The target is a VanZ-like domain-containing protein from Desulfobacterales.

Target sequence: MARVFKYLLYYWLPVFIYCLLIFLQSSYPSPQTVPDIPHMDKFLHFVVYGILGILFFRAYSTLRIKNNVNLTIIISILSSGLYGISDELHQYFVPYREAELMDALANLLGSIGGVTVYFLSRRRC

Starting minibinder sequence: DHEIEKYVFDLFIKELEIAAEITKIAKEEYPDDPEKVEFIAIAALMYTATHVQFVYQLLRYEAAHQ

Modelled complex:
Amino acid sequence: MARVFKYLLYYWLPVFIYCLLIFLQSSYPSPQTVPDIPHMDKFLHFVVYGILGILFFRAYSTLRIKNNVNLTIIISILSSGLYGISDELHQYFVPYREAELMDALANLLGSIGGVTVYFLSRRRC
Amino acid sequence: DHEIEKYVFDLFIKELEIAAEITKIAKEEYPDDPEKVEFIAIAALMYTATHVQFVYQLLRYEAAHQ
Repeated sequence: MARVFKYLLYYWLPVFIYCLLIFLQSSYPSPQTVPDIPHMDKFLHFVVYGILGILFFRAYSTLRIKNNVNLTIIISILSSGLYGISDELHQYFVPYREAELMDALANLLGSIGGVTVYFLSRRRC
Repeated sequence: DHEIEKYVFDLFIKELEIAAEITKIAKEEYPDDPEKVEFIAIAALMYTATHVQFVYQLLRYEAAHQ
């Protein structure tokens, strides 16, 4: 019981909170007078979703599927990427915001990068 | 413009340094509990990423309304 409760608080709760924070940020209208500064926008998408990928990997590693490291990596990247797609779809309905394919790609690439770096750092290689 | 991006990037680097210091302090306070230290480090990174993104959006909003 205590271990399961710890897994929910230390590993799964951060995923929920972070997804909620991403959703709230995406709900704010973006000003149109500075629409084409793509490097900072893409950079922040990359960083934010890199962290989300790491959070999913940590959470999935509390399950018995962790015995299959490749599966754990893949579902972490897919979960983060799918959330990024749903977030871009949500932005389509937010005033002054436009859904962009390049944002979804930055989110996916960030998820891949984050999970990869975190996994390699845990191997201490 | 470039001034906003430079400011936001400098803020990101500064807050990453603070997150590293928080992690160092956590290691000193909880030397026998690496799970708690990692949790604190993750929380600091989550704060940094969302805060920097919020500041970026806020500065772009203010630039649009001048």

All structures and outcomes described here are computed predictions, not measurements, and real binding may differ.

The first candidate carries Q53L and A64R in the binder's second helix, where Gln53 lies against target Leu44 and Ala64 against target Pro31. The predicted effect is a looser hold on the target. Leu53 adds contacts with target Gln25 and Val48, while Arg64 stays on Pro31. Losing a polar amide near Gln25 may be costly, although the two mutations cannot be separated.

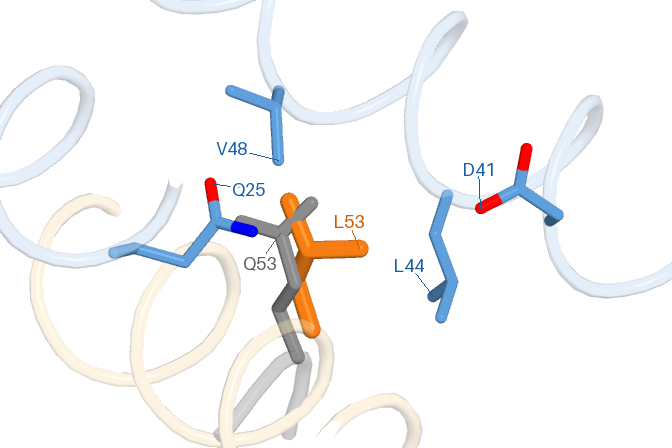
Q53L beside target Gln25, Asp41, Leu44 and Val48, with the old side chain gray, the new one orange and target residues blue. The close-ups each come from a single predicted structure, whose polar contacts are dashed; the description keeps to bonds found in a majority of the models.

The next candidate combines I42F and Q57G, also in the second helix. Ile42 rests on target Arg58, and Gln57 only grazes target Gln25 and Arg97. Modelled binding goes down sharply. The binder cannot be placed reliably, so no contacts are available to explain the loss.

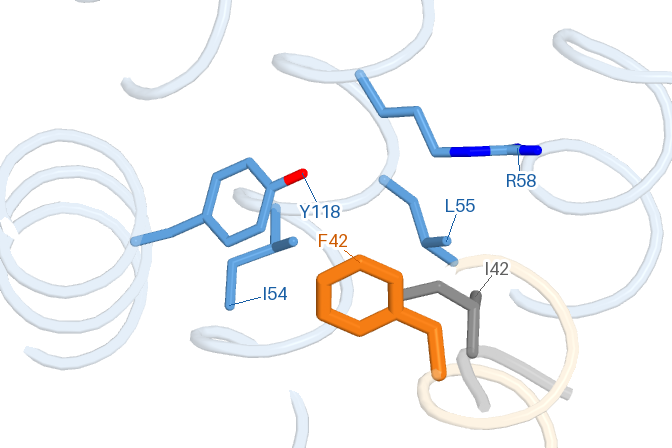
I42F with target Ile54, Leu55, Arg58 and Tyr118.

Y56H and L58T alter the same helix. Tyr56 touches target Met40, Asp41 and Leu44, whereas Leu58 has no consistent partner. The pair is expected to strengthen binding, and this candidate becomes the parent sequence. His56 keeps the tyrosine's neighbours and Thr58 stays off the interface, but binder Phe9, Val52 and Arg60 now reach target Met40, Leu44 and Pro38, respectively. The helices may settle more snugly, through either mutation or both.

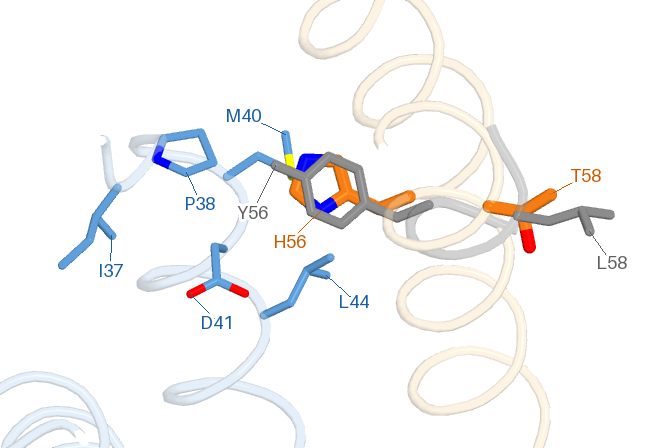
Y56H and L58T with target Pro38, Met40, Asp41 and Leu44.

E5K in the first helix is paired with Q53P in the second. Glu5 touches target Pro38 and Met40 and hydrogen bonds to the backbone of His39. Gln53 hydrogen bonds to target Gln25 and lies along Leu44 and Val48. Computed binding strength is far lower than for the parent sequence, and no dependable binding geometry emerges. Proline probably disturbs the helix, and both mutations remove groups that were making hydrogen bonds.

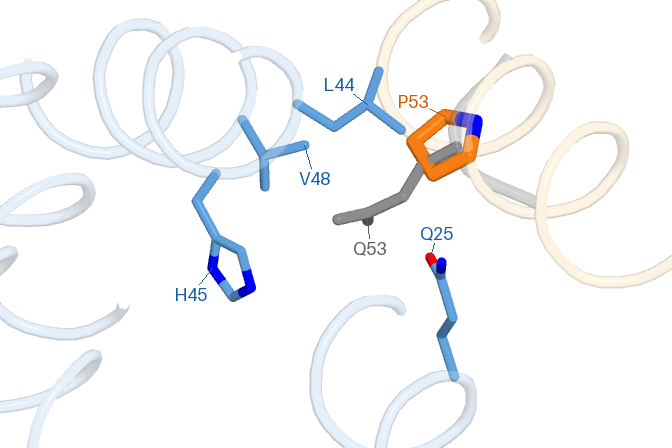
Q53P with target Gln25, Leu44, His45 and Val48.

E38K and V52Q change two second-helix residues. Glu38 forms salt bridges with target Arg58 and Arg122 and a hydrogen bond with Tyr118, while Val52 touches target Leu44. Predicted affinity falls steeply, and the binder's position becomes uncertain. Lysine would plausibly be repelled by the arginines, and glutamine would bring a polar group to a hydrophobic contact.

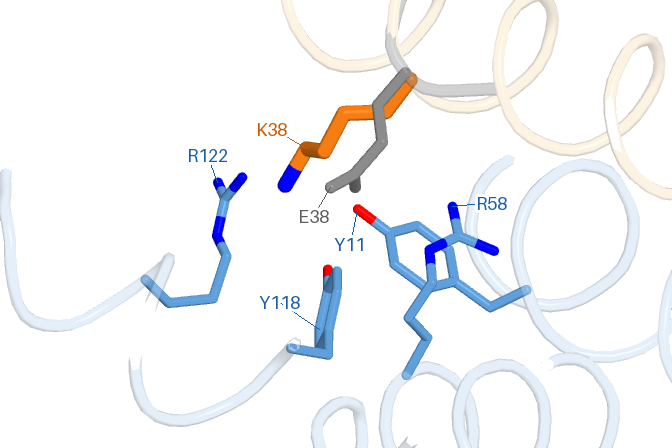
E38K laid onto the parent's pose, with target Tyr11, Arg58, Tyr118 and Arg122.

F39W and A49V enlarge two side chains of the second helix: Phe39, which covers target Tyr10 and Pro14, and Ala49, which meets target Val48. With these mutations, the modelled complex appears less stable than that of the parent sequence. Trp39 retains only Pro14, while Val49 extends to target Val47 and Ile51. Among other shifts, binder Phe12 loses target Val47 and binder Met46 loses target Pro14, suggesting that the added bulk displaces existing packing.

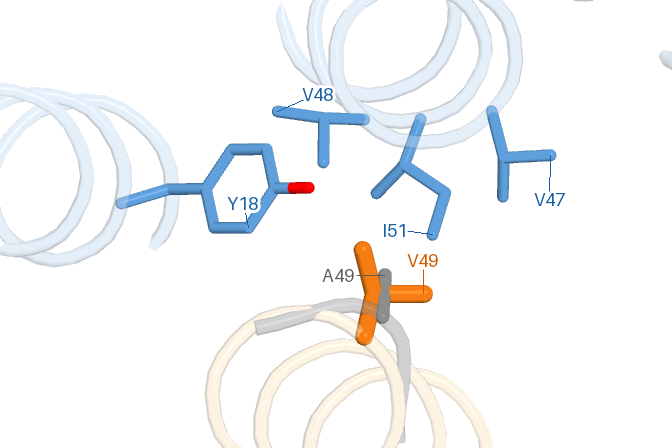
A49V with target Tyr18, Val47, Val48 and Ile51.

M46Y and F54Q lie in the middle stretch of the second helix. Met46 nestles among target Pro14, Tyr18 and Leu55, and Phe54 merely brushes target Gln25. The binder's hold is predicted to be much looser, with no trustworthy placement. A rigid tyrosine may not fit where flexible methionine does, though the loss of Phe54 could also matter.

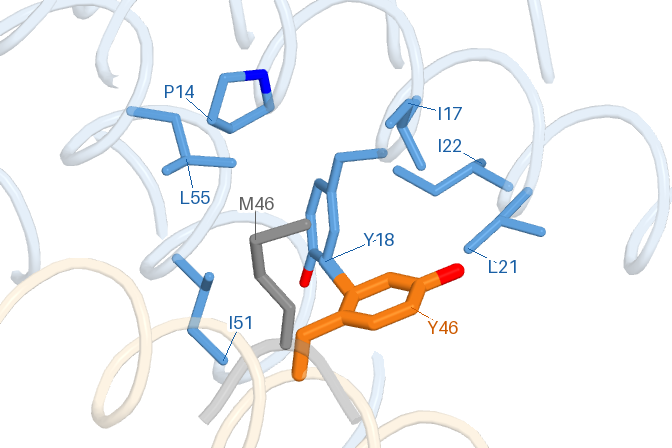
M46Y with target Pro14, Ile17, Tyr18, Leu21, Ile51 and Leu55.

A49L and R60W replace the second-helix residues touching target Val48 and Pro38, respectively. Computed binding goes down a long way. Leu49 spreads over target Val47, Val48 and Ile51, and Trp60 moves to target Val34. Despite some gains elsewhere, binder Glu5 loses its hydrogen bond, Met46 leaves target Leu55, and Phe12 again leaves target Val47. The resemblance to the A49V candidate suggests crowding at position 49.

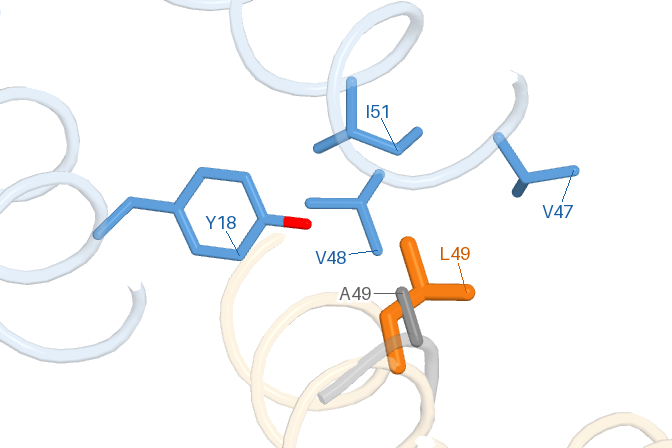
A49L with target Tyr18, Val47, Val48 and Ile51.

F12M and T50S affect one helix each. Phe12 lies against target Phe43 and Val47, and Thr50 against target Tyr18. The expectation is that the pair weakens binding. Met12 keeps only Phe43, Ser50 exchanges the Tyr18 contact for a backbone hydrogen bond with target Gln25, and binder Ala49 loses target Val48. Reduced hydrophobic coverage is a likely cause.

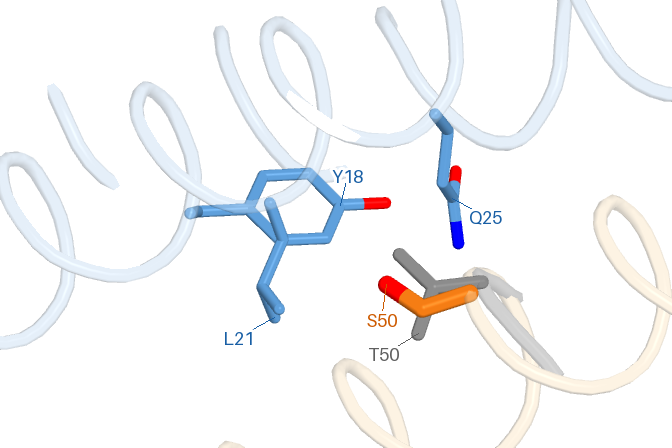
T50S with target Tyr18, Leu21 and Gln25.

E35D and E38L sit near the start of the second helix. Glu35 forms a salt bridge with target Lys6 and a hydrogen bond with Tyr11, while Glu38 engages target Arg58, Tyr118 and Arg122. Predicted binding strength is far below that of the parent sequence, and the model finds no convincing arrangement. Aspartate may be too short for its partners, and leucine cannot offset the arginines' charge.

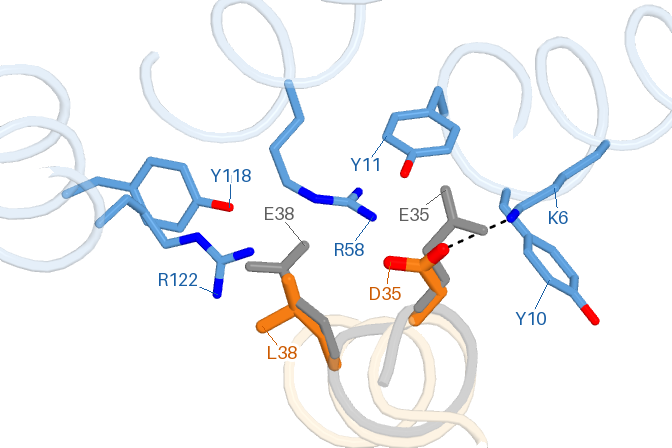
E35D and E38L with target Lys6, Tyr10, Tyr11, Arg58, Tyr118 and Arg122.

E5R and E35V replace the glutamate beside target Pro38, His39 and Met40 and the one bonded to target Lys6 and Tyr11. Predicted affinity drops greatly. Arg5 touches only Met40, Val35 rests on target Tyr10 and Tyr11, and binder Phe9 loses target Met40. Both glutamates' polar interactions are gone, and the remaining packing apparently cannot compensate.

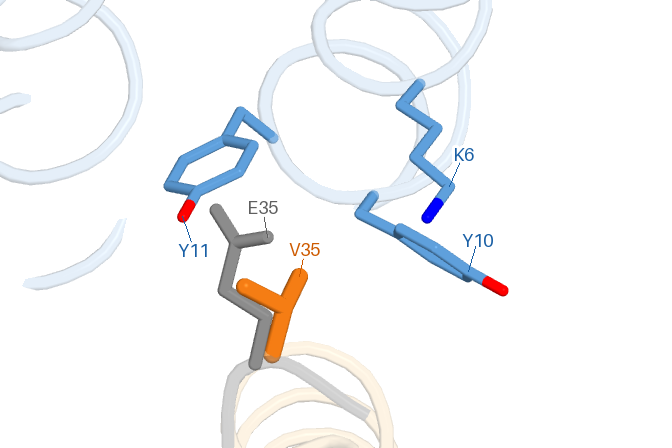
E35V with target Lys6, Tyr10 and Tyr11.

D1S changes the binder's N-terminal residue, which has no lasting target contact, and F39V shrinks the side chain over target Tyr10 and Pro14. The modelled complex appears more stable, so both mutations join Y56H and L58T in the parent sequence. Ser1 remains unengaged and Val39 touches only Tyr10. These contacts do not explain the gain, and neither mutation can be credited alone.

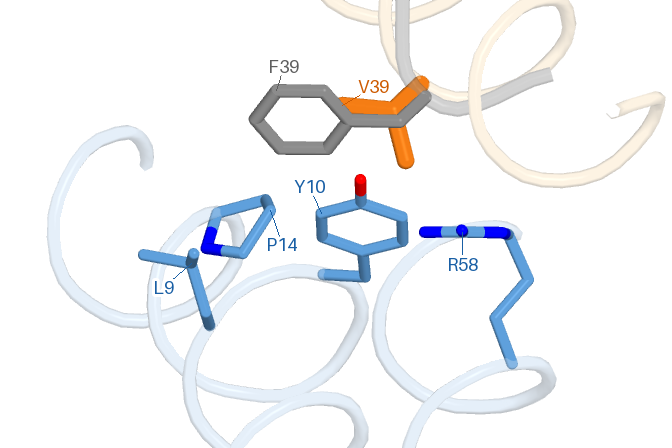
F39V with target Leu9, Tyr10, Pro14 and Arg58.

E5V is next combined with A49P. Glu5 now hydrogen bonds to the backbone of target His39 and Met40, and Ala49 still meets target Val48. The computed effect is a far looser hold. Val5 keeps only a packing contact with Met40, Pro49 touches target Val48 and Ile51, and binder Arg60 loses target Pro38. Missing hydrogen bonds and a proline within the helix are both plausible causes.

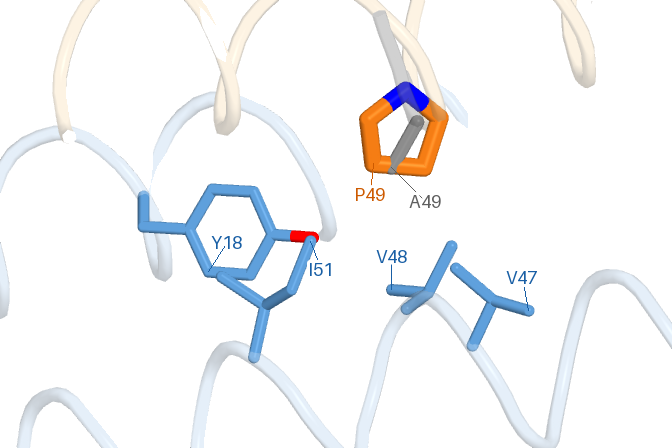
A49P with target Tyr18, Val47, Val48 and Ile51.

I25K alters a first-helix residue with no regular target partner, and I42F alters the isoleucine resting on target Arg58. Predicted binding stays about where it was, and the parent sequence is retained. Lys25 remains off the interface. Phe42 reaches target Ile54, Leu55, Arg58 and Tyr118, and binder Met46 gains target Ile17. The ring seems to fit without conferring a clear advantage.

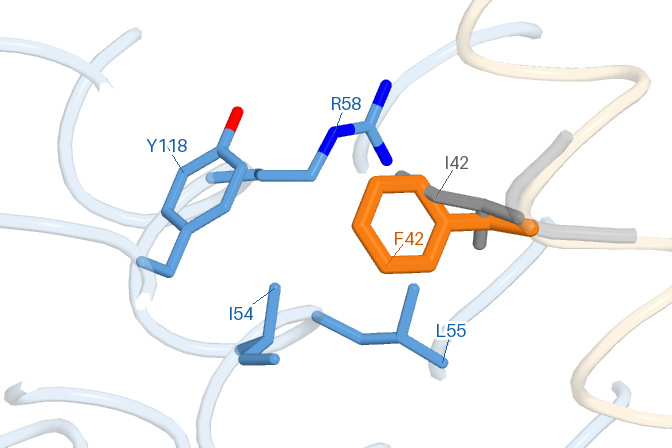
I42F beside target Ile54, Leu55, Arg58 and Tyr118.

K36R is paired with I42F in the second helix, where Lys36 skims target Tyr10 and Ile42 meets target Arg58. Computed binding strength is roughly level with the parent sequence, which remains in place. Arg36 lies against Tyr10 and hydrogen bonds to it, and Phe42 repeats its broader contacts. Added contacts thus need not improve a prediction, perhaps because they carry costs in desolvation or flexibility.

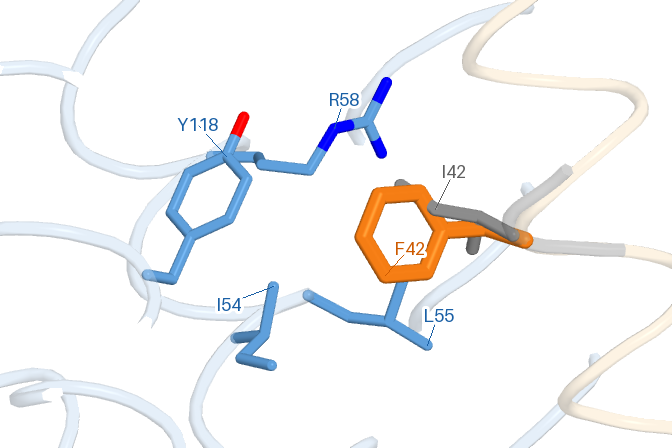
I42F and target residues Ile54, Leu55, Arg58 and Tyr118.

I42F and Q57G then return on the current parent sequence, in which Ile42 touches target Arg58 and Gln57 hydrogen bonds to target Gln25 and Arg97. Predicted affinity stays about the same, and neither mutation is kept. Phe42 makes its wider contacts, while Gly57 only grazes target Pro29 and Ser30. Binder Arg60 gains a hydrogen bond to the backbone of target Pro31, and binder Tyr61 reaches target Tyr96, so gains may balance losses. The same pair fares far worse on the starting sequence, showing that its predicted effect depends on the rest of the binder.

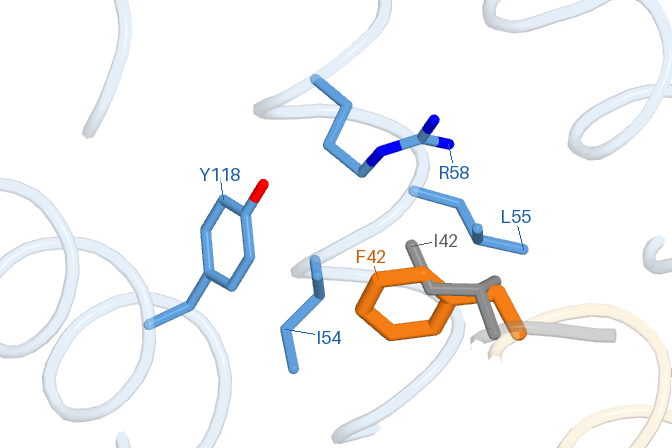
I42F near target Ile54, Leu55, Arg58 and Tyr118.

E5R and E38K reverse two binder charges. Glu5 bonds to the backbone of target His39 and Met40, and Glu38 to target Arg58, Tyr118 and Arg122. With both mutations, the complex is predicted to be far less stable than that of the parent sequence, and the binder has no well-defined position. Loss of polar anchoring on both helices is the likely reason.

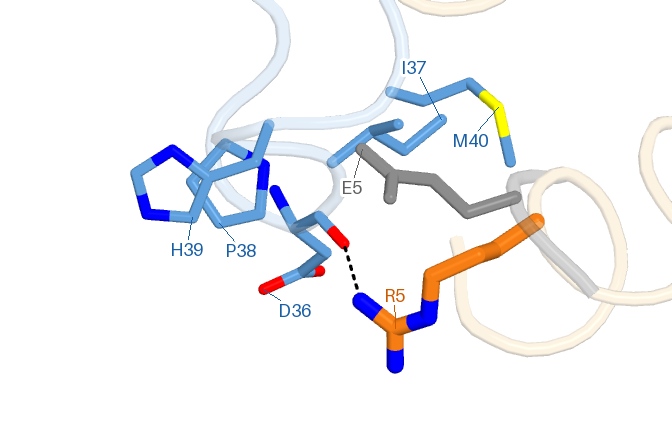
E5R with target Asp36, Ile37, Pro38, His39 and Met40.

The best design overall carries D1S, F39V, Y56H and L58T. Its interface is modelled with confidence, and it is predicted to bind far better than the starting sequence.

Final sequence: SHEIEKYVFDLFIKELEIAAEITKIAKEEYPDDPEKVEVIAIAALMYTATHVQFVHQTLRYEAAHQ

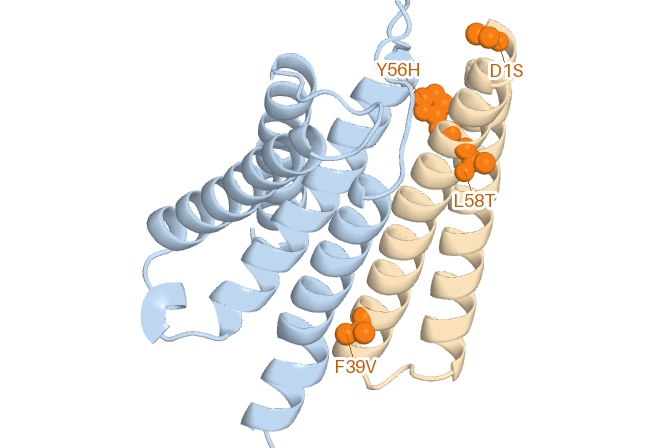
The whole final complex, with the target pale blue, the binder pale orange and side chains that differ from the start as orange spheres.

The predictions favor a binder with acidic anchors around a closely fitted hydrophobic centre, although paired mutations make each position's role an inference. Glutamate is preferred at binder position 5 for the backbone of target His39 and Met40, at 35 for target Lys6 and Tyr11, and at 38 for target Arg58, Tyr118 and Arg122. In the centre, the favored binder residues are aromatic Phe12 against target Phe43 and Val47, flexible Met46 among target Pro14, Tyr18 and Leu55, small Ala49 against target Val48, Thr50 on target Tyr18, and polar Gln53 beside target Gln25.

Smaller side chains at binder positions 39 and 56, valine and histidine, accompany the predicted gains, and position 42 accepts isoleucine or phenylalanine in the final background. The predictions disfavor removing or reversing the anchoring charges, placing proline within the second helix, and adding bulk at positions 46 or 49.